# Side-chain replacements in a nanobody against a DUF721 protein

The target is a DUF721 domain-containing protein from Gammaproteobacteria: MAVEFNRVKEGEFLRLLKTRAINKVIANQSTERNKFHVIAIIANTQTAFTVRHGRVDELRTWRLDQLAALLNKHGVTRFDVQMRGYSDSKK

The starting binder is a nanobody of 122 residues: ELQLVESGGGLVQAGGSLTVSCAASGFTFSNYLMGWSRQAPGKERELVAGIITAGIAFYADTVKGRFTISRDNAKNTLYLQMNSLKPEDTAMYYCARASYMESLFNNKFDYWGQGTQVTVSG

Co-folded model of the target and the binder:
């Protein structure tokens, strides 16, 4: 049994936040400095969603404060932040 | 020093199952995304499966429903359970590490293991 990542446009992601029971939301650090991808895990399913740009095969990113404001506007009051480890970025 | 060491490869009959493992050392395993890629003779290395730090996995279409990636952060070990194996799954299987989702999805990992051979006969 496999968990599927679904890459959707922002509008669909926000609709899912409103209409589905959400287990967890994660902000995951991107290659862009101080920018994060968002992931939502649907409760009691093996389904996760993240946001892509509409015209390119690239993941959407936000500054953390902007992402928090967007999520809070759509009913999310808690999310985890995953940052990159420092062990290989020393100097 | 940073190391990724794969094990568990071997010869298996078509329709059979096999689990390959990757022992990681030299970095904080739980902070990184991990994946498996494979390279068949005469072909380019292709992404098989990836797993983010939260344990959420994704799979190439060719292995969906048959393969399961997992990680054990307490043991610094990455796993790939392969079921319903086919001759076309024959390849060298590489463990790999990524810092970012973009890298994981594009098969552009930071570090690669030496690989373990999986051969499916029959």
């Amino acid at each position: 049994m496999a968990v599927e990542f679904n890459r959707v446009k922002e509008g669909e992601f926000l609709r899912l936040l409103k209409t589905r029971a959400i287990n967890k939301v994660i902000a995951n650090q991107s290659t862009e400095r101080n920018k994060f991808h968002v992931i939502a895990i649907i409760a009691n399913t093996q389904t996760a969603f993240t946001v892509r740009h509409g015209r390119v095969d690239e993941l959407r990113t936000w500054r953390l404060d902007q992402l928090a404001a967007l999520l809070n506007k759509h009913g999310v009051t808690r999310f985890d932040v995953q940052m990159r480890g420092y062990s290989d970025s020393k100097k | 020093e940073l190391q990724l060491v794969e094990s568990g490869g071997g010869l298996v009959q078509a329709g059979g199952s096999l689990t390959v493992s990757c022992a990681a050392s030299g970095f904080t395993f739980s902070n990184y995304l991990m994946g498996w890629s494979r390279q068949a003779p005469g072909k380019e290395r292709e992404l098989v499966a990836g797993i983010i730090t939260a344990g959420i996995a994704f799979y190439a279409d060719t292995v969906k429903g048959r393969f399961t990636i997992s990680r054990d952060n307490a043991k610094n070990t990455l796993y790939l359970q392969m079921n319903s194996l086919k001759p076309e799954d024959t390849a060298m299987y590489y463990c790999a590490r990524a810092s970012y989702m973009e890298s994981l999805f594009n098969n552009k990992f930071d570090y690669w293991g030496q690989g373990t051979q999986v051969t499916v006969s029959g």

Numbering runs sequentially along each chain and follows no antibody scheme. All structures and binding effects described here come from computation, and none has been measured.

## The site

The target's strands present nonpolar side chains, including Phe5, Ile39, Ile41 and Ala48, alongside the polar or charged Glu4, Arg7, Asn28 and His37. Its loops contribute Ala2, Val3, Ser30, Thr31, Leu59 and the stretch from Arg84 to Ser87. The nanobody faces this surface with its binding loops, CDR1, CDR2 and CDR3.

Every replacement is made in the binder. Each candidate is compared with the baseline, meaning the best design up to that point.

## Methionine in place of Ala57

If methionine is put in place of Ala57 in CDR2, the binder is predicted to bind about equally well. Alanine only grazes the target's Val3, Glu4 and Phe5, and the longer methionine does no more. The added length finds no new contact, and alanine stays.

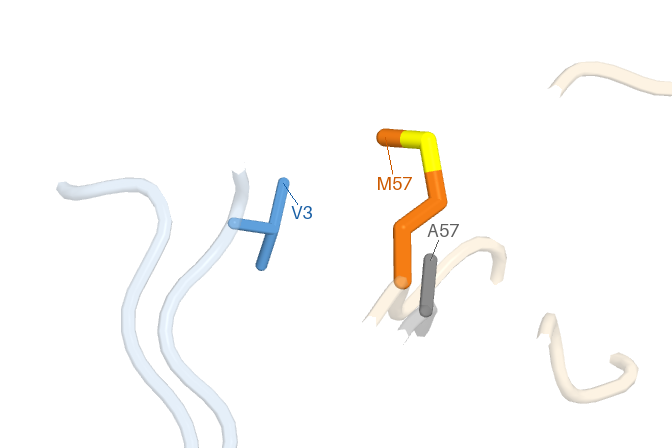
Methionine in place of Ala57 near target Val3, with the old side chain in gray, the new one in orange and the target in blue. Only one of the repeated predictions is pictured each time, with dashes for its possible hydrogen bonds; a bond that most other predictions lack is treated as absent in the text.

## Asparagine in place of Glu102

When asparagine is introduced in place of Glu102 in CDR3, predicted binding weakens. Glutamate rests against the target's Ser30, Thr31 and His37, hydrogen bonding to Thr31, its backbone included, and to His37. The candidate cannot be placed reliably on the target, but a shorter, neutral side chain plausibly fails to maintain those bonds. Glu102 is retained.

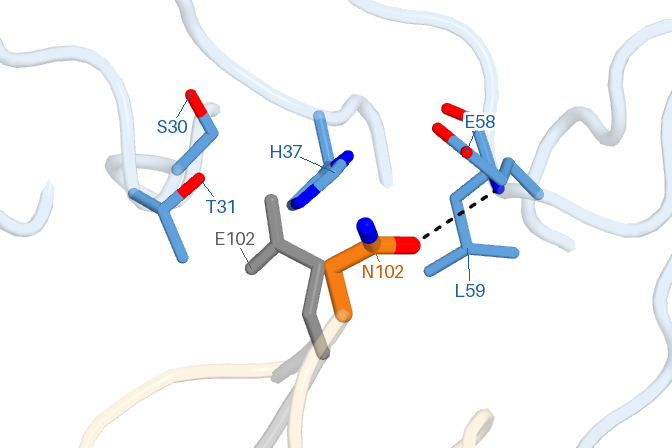
Asparagine in place of Glu102, with target Ser30, Thr31, His37, Glu58 and Leu59.

## Isoleucine in place of Thr53

For isoleucine in place of Thr53 in CDR2, the computed change in binding is essentially nil. Threonine just brushes the target's Gln82, while isoleucine settles against it. Nonpolar contact with this polar residue seems to be worth little, and the baseline is unchanged.

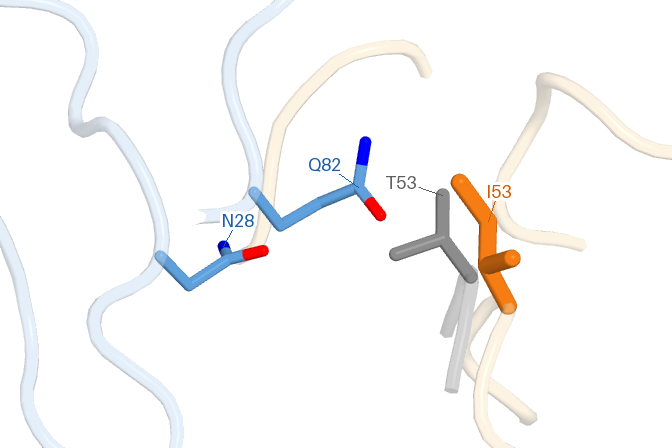
Isoleucine in place of Thr53, with target Asn28 and Gln82.

## Histidine in place of Tyr32

With histidine in place of Tyr32 in CDR1, binding is expected to stay level with the baseline. Tyrosine hydrogen bonds to the target's Asp88, which the shorter histidine hardly reaches. That bond apparently contributes little, perhaps because water serves the aspartate as well. Tyrosine stays.

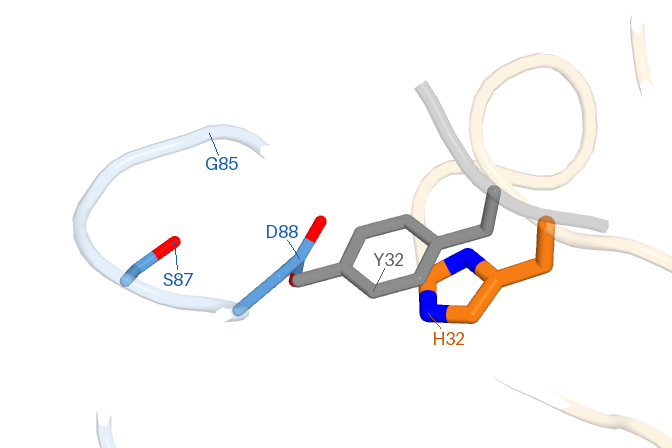
Histidine in place of Tyr32, with target Gly85, Ser87 and Asp88.

## Aspartate in place of Leu33 and arginine in place of Ser99

Together, aspartate in place of Leu33 in CDR1 and arginine in place of Ser99 in CDR3 increase the binder's predicted affinity. Leucine has no lasting contact with the target, whereas aspartate forms a salt bridge with the target's Arg84. Serine lies against that same residue, and the incoming Arg99 makes a backbone hydrogen bond to it.

Elsewhere, the binder's Tyr32 loses its bond to target Asp88, and its Met101 loses contact with target Asn28. Pairing opposite charges is a likely source of the gain, but this comparison cannot divide the credit between the replacements. Both enter the baseline.

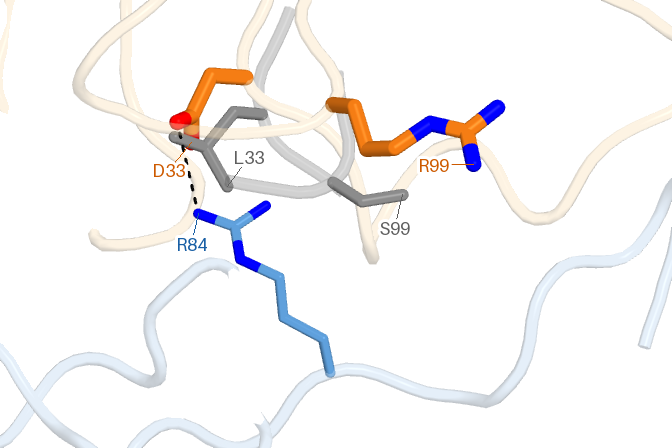
Aspartate in place of Leu33 and arginine in place of Ser99, with target Arg84.

## Arginine in place of Ile52

If arginine is put in place of Ile52 in CDR2, the binder is predicted to bind far worse. Isoleucine sits against the ring of the target's Phe5. No trustworthy arrangement emerges for the candidate, though a long, charged side chain is probably hard to accommodate in this nonpolar spot. Ile52 is kept.

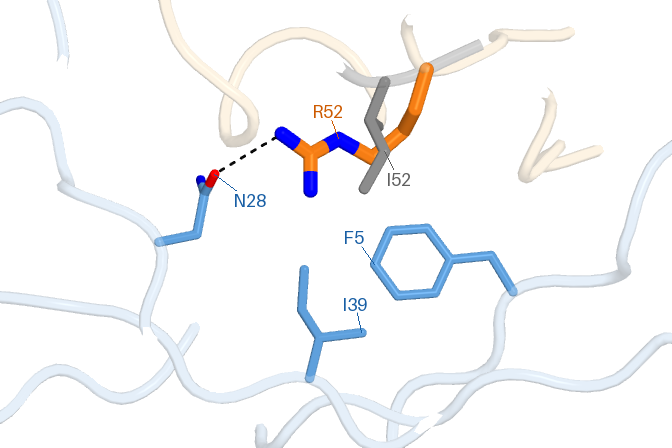
Arginine in place of Ile52, with target Phe5, Asn28 and Ile39.

## Glycine in place of Ile52

When glycine is introduced in place of Ile52, modelled binding is weakened. Glycine has no side chain to lay against the target's Phe5, and the geometry of the complex is again uncertain. Taken with the arginine result, this suggests that losing the nonpolar contact is costly and that putting a bulky charge there costs more. The baseline keeps isoleucine.

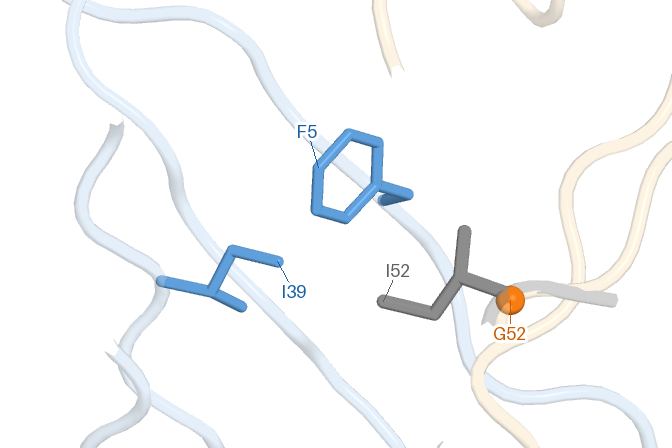
Glycine in place of Ile52, with target Phe5 and Ile39.

## Histidine in place of Tyr59

For histidine in place of Tyr59 in CDR2, the prediction is an increase in binding. Tyrosine leans on the target's Ala2. Histidine instead lies against the target's Glu4 and hydrogen bonds to it through both backbone and side chain. An imidazole ring can donate a hydrogen bond to a carboxylate, which may explain the preference.

CDR3 also gains contacts: Arg99 meets target Tyr86 and bonds to its backbone, and Tyr100 bonds to target Arg33. His59 is carried forward.

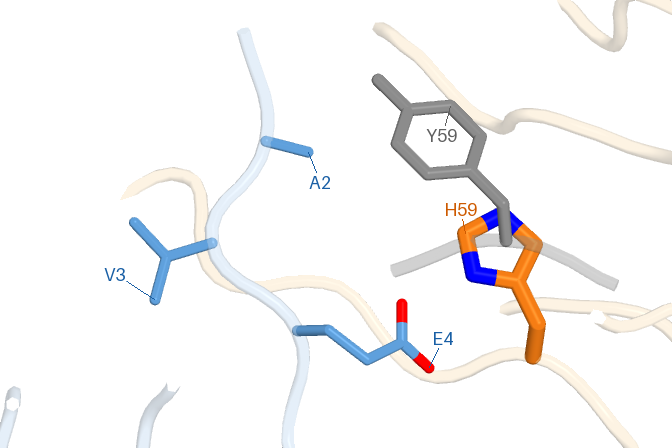
Histidine in place of Tyr59, with target Ala2, Val3 and Glu4.

## Tyrosine in place of Phe105

With tyrosine in place of Phe105 in CDR3, binding is expected to fall below the baseline. Either ring contacts the target's Phe5, Arg7 and Leu59, so the local contacts do not explain the loss. The added hydroxyl may shift the fit, since packing is lost between binder His59 and target Glu4, and between binder Met101 and target Asn28, a contact that comes and goes among the models. Phenylalanine stays.

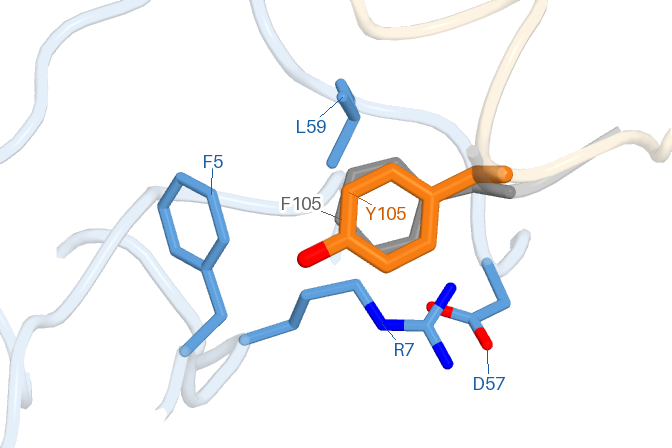
Tyrosine in place of Phe105, with target Phe5, Arg7, Asp57 and Leu59.

## Isoleucine in place of Leu104

Within CDR3, isoleucine in place of Leu104 increases predicted affinity. Leucine makes no consistent contact, while its isomer reaches the target's Phe5. Moving the branch point nearer the backbone seems to bring nonpolar surface to the ring. The gain comes even though the binder's Arg99 gives up contacts with target Tyr86 and Ser87. Ile104 joins the baseline.

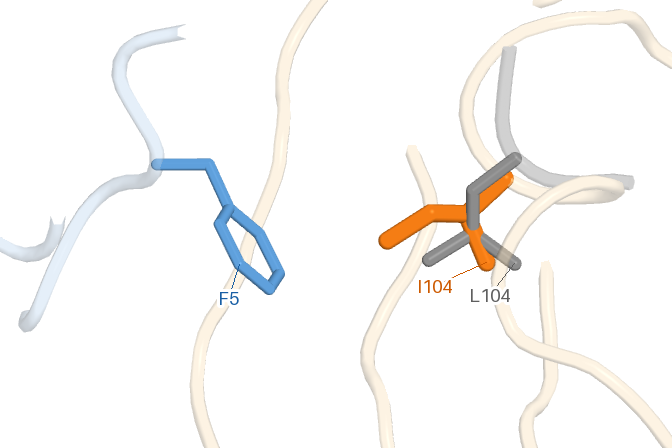
Isoleucine in place of Leu104, with target Phe5.

## Threonine in place of Arg99 and isoleucine in place of Met101

If CDR3 carries threonine in place of Arg99 and isoleucine in place of Met101, the binder is predicted to bind far worse. Arg99 hydrogen bonds with the target's Arg84 and the backbone of Gly85, residues that threonine only skims. Isoleucine keeps methionine's contacts with target Phe5, His37 and Leu59 but misses Asn28, Ile39 and Thr50. The binder's Ile52 also parts from target Phe5.

Both new side chains are shorter, and either or both could account for the loss. Neither is kept.

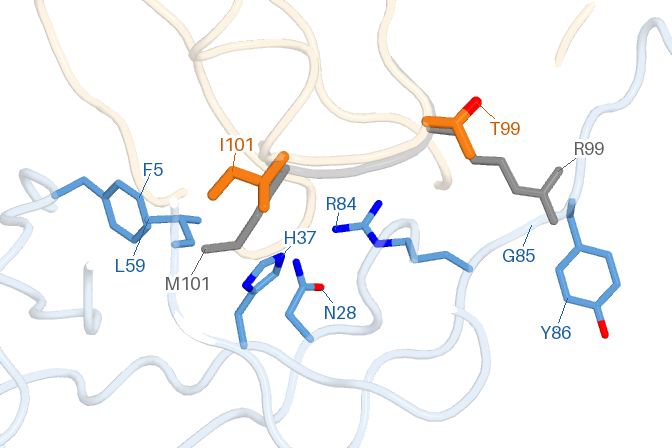
Threonine in place of Arg99 and isoleucine in place of Met101, with target residues including Phe5, His37, Leu59, Arg84 and Gly85.

## Isoleucine in place of Ala57

When isoleucine is introduced in place of Ala57, computed binding improves. In the present baseline, Ala57 makes backbone-to-backbone hydrogen bonds with the target's Val3 and Phe5, much as neighbouring strands do. Isoleucine preserves them and adds packing against target Ala2 and Glu4.

Beta-branched residues favor an extended backbone, which may be why isoleucine helps where methionine does not, although methionine is judged against an earlier baseline. Ile57 is carried forward.

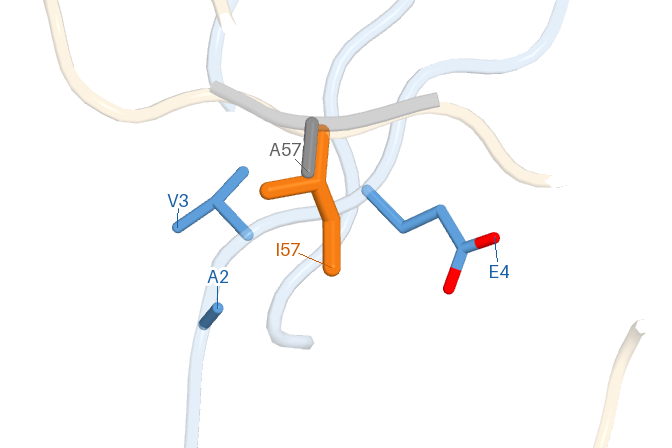
Isoleucine in place of Ala57, with target Ala2, Val3 and Glu4.

## Alanine in place of Ile56

For alanine in place of Ile56 in CDR2, the predicted change is a large decrease in binding. Isoleucine spans the target's Val3, Glu4, Phe5, Ile41 and Ala48, of which alanine reaches only Phe5. A methyl group probably leaves this mostly nonpolar patch unfilled. The binder's Met101 and Ile104 also lose touch with target Asn28 and Phe5, respectively. Ile56 stays.

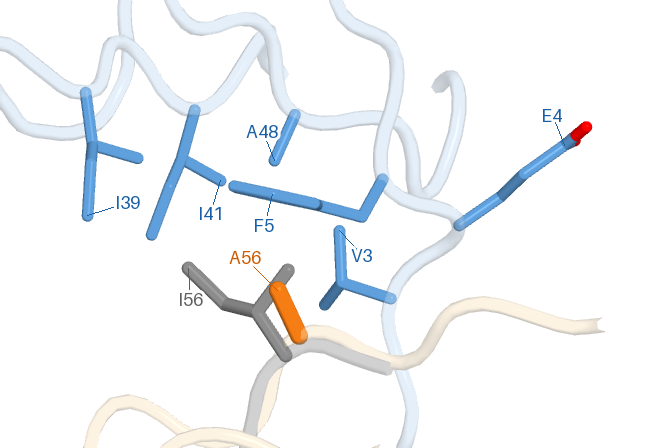
Alanine in place of Ile56, with target Val3, Glu4, Phe5, Ile39, Ile41 and Ala48.

## Histidine in place of Met101

With histidine in place of Met101, binding is expected to drop far below the baseline. Methionine nestles among the target's Phe5, Asn28, His37, Ile39, Thr50 and Leu59. The candidate yields no dependable model of its contacts, but a rigid, polar ring presumably cannot fit this space as a flexible, nonpolar chain does. Methionine is retained.

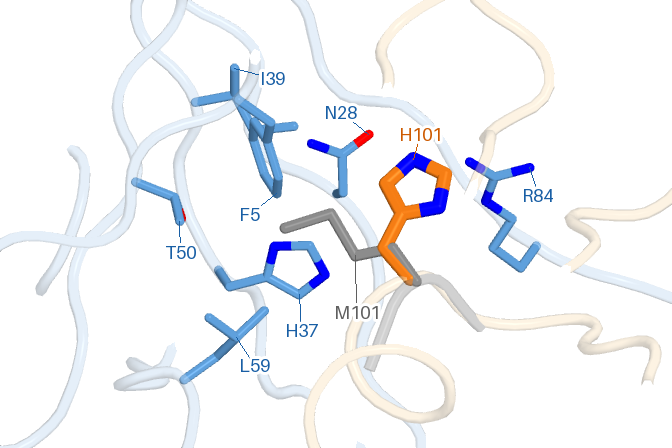
Histidine in place of Met101, with target residues including Phe5, Asn28, His37, Ile39, Thr50 and Leu59.

## Asparagine in place of Asp33

Within CDR1, asparagine in place of Asp33 sharply decreases predicted affinity. The salt bridge to the target's Arg84 gives way to a glancing contact, and the binder's Met101 and Ile104 lose target Asn28 and Phe5, respectively. New contacts, including a hydrogen bond from binder Thr53 to Arg84, do not compensate.

Asparagine is nearly the same size as aspartate but neutral, so this single replacement points to the charge as the important feature. Asp33 stays.

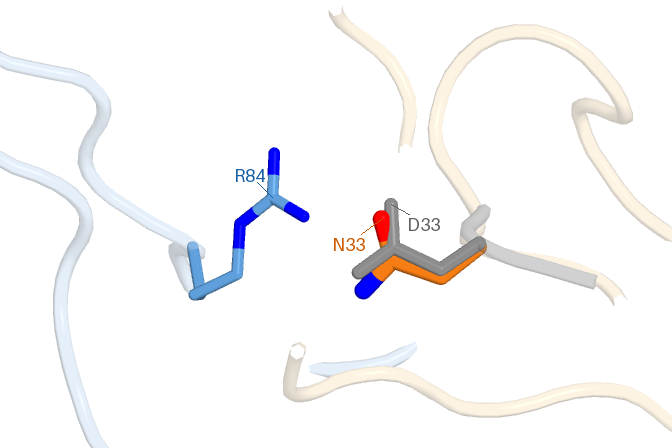
Asparagine in place of Asp33, with target Arg84.

## Proline in place of Gly55

If proline is put in place of Gly55 in CDR2, the binder is predicted to bind much worse. Glycine scarcely meets the target's Val3, whereas proline presses against it and gains a hydrogen bond between the backbones. However, the neighbouring Ile56 loses target Val3 and Glu4, and binder Met101 loses target Asn28. Proline's restricted backbone may distort the loop at a cost greater than the new contacts repay. Glycine is kept.

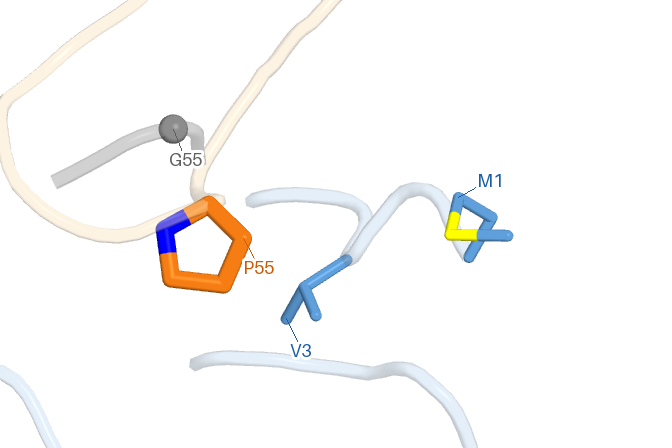
Proline in place of Gly55, with target Met1 and Val3.

## Asparagine in place of Phe58

When asparagine is introduced in place of Phe58 in CDR2, predicted binding improves. Phenylalanine has only marginal contact with the target's Glu4, Phe5 and Arg7, and asparagine has none that persists, so this position's own contacts do not explain the gain.

The effect may be indirect. The binder's Thr53 now hydrogen bonds to target Arg84, its Tyr100 bonds to the backbone of target Gly85, and its Glu102 rests on target Thr31. Asn58 enters the baseline.

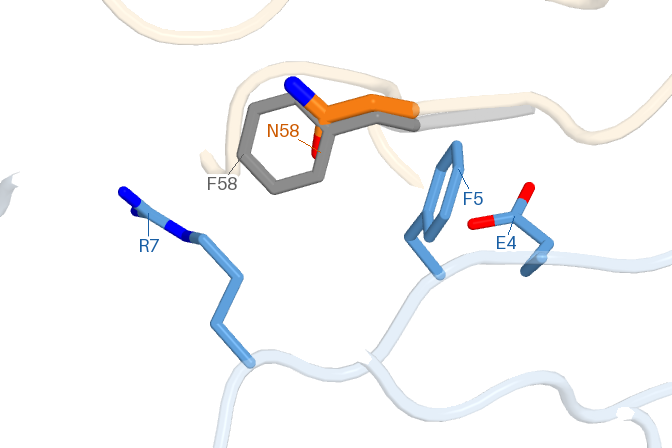
Asparagine in place of Phe58, with target Glu4, Phe5 and Arg7.

## Threonine in place of Ile57 and phenylalanine in place of Met101

For threonine in place of Ile57 with phenylalanine in place of Met101, the computed result is a large decrease in binding. Threonine keeps the backbone pairing but trades packing against target Ala2 and Glu4 for hydrogen bonds to Glu4 and the Val3 backbone. Phenylalanine touches the same target residues as methionine.

Elsewhere, the binder's His59 and Phe105 gain some packing, but its Thr53, Arg99 and Tyr100 lose hydrogen bonds to the target loop at Arg84 and Gly85. The bulkier ring may displace CDR3, or the loss of isoleucine may matter; the effects cannot be separated. Neither replacement is adopted.

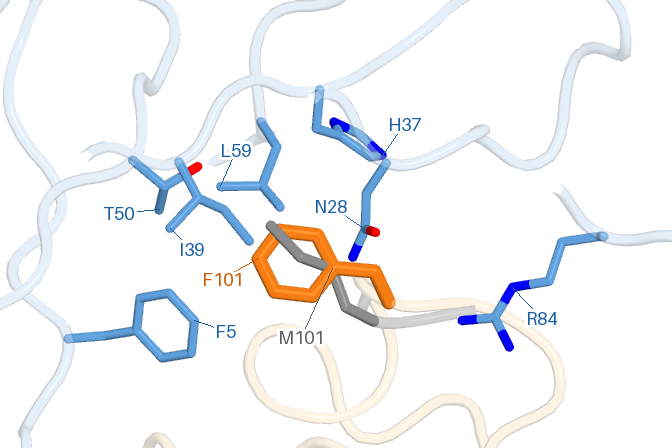
Phenylalanine in place of Met101, with target Phe5, Asn28, His37, Ile39, Thr50, Leu59 and Arg84.

## The final design

The best design carries Asp33, Ile57, Asn58, His59, Arg99 and Ile104. It is predicted to bind far better than the starting nanobody, and its interface is modelled with confidence.

Its sequence is: ELQLVESGGGLVQAGGSLTVSCAASGFTFSNYDMGWSRQAPGKERELVAGIITAGIINHADTVKGRFTISRDNAKNTLYLQMNSLKPEDTAMYYCARARYMESIFNNKFDYWGQGTQVTVSG

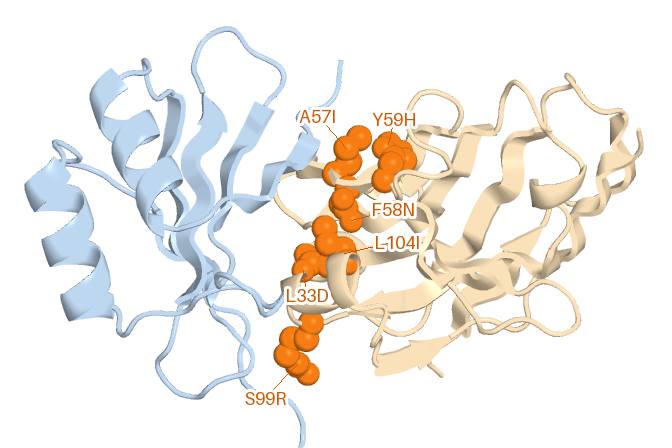
The whole final complex, with the target in pale blue, the binder in pale orange and the side chains that differ from the start as orange spheres.

## What this target wants from a binder

The predictions favor a nonpolar cluster around the target's Phe5, built from the binder's Ile52, Ile56, Met101, Ile104 and Phe105. Shape appears to matter, with branched aliphatic chains preferred at 52, 56 and 104, a long flexible chain at 101 and a ring without a hydroxyl at 105. Beside this cluster, they favor Ile57 pairing its backbone with target Val3 and Phe5, and His59 hydrogen bonding to target Glu4.

Among the polar contacts, the models favor a negative charge at binder position 33 opposite target Arg84, with the binder's Arg99 and Tyr100 lying along the same target loop. They also favor a glutamate at 102 that reaches target Thr31 and His37. Binder position 58 does better with a small polar residue than with phenylalanine, while positions 32 and 53 tolerate the replacements tried.

The predictions argue against neutralizing Asp33, trimming Ile52 or Ile56, and exchanging Glu102 for a shorter, neutral residue. They also disfavor arginine at 52, histidine at 101 and proline at 55. A new contact appears to help only when the rest of the interface can still fit around it.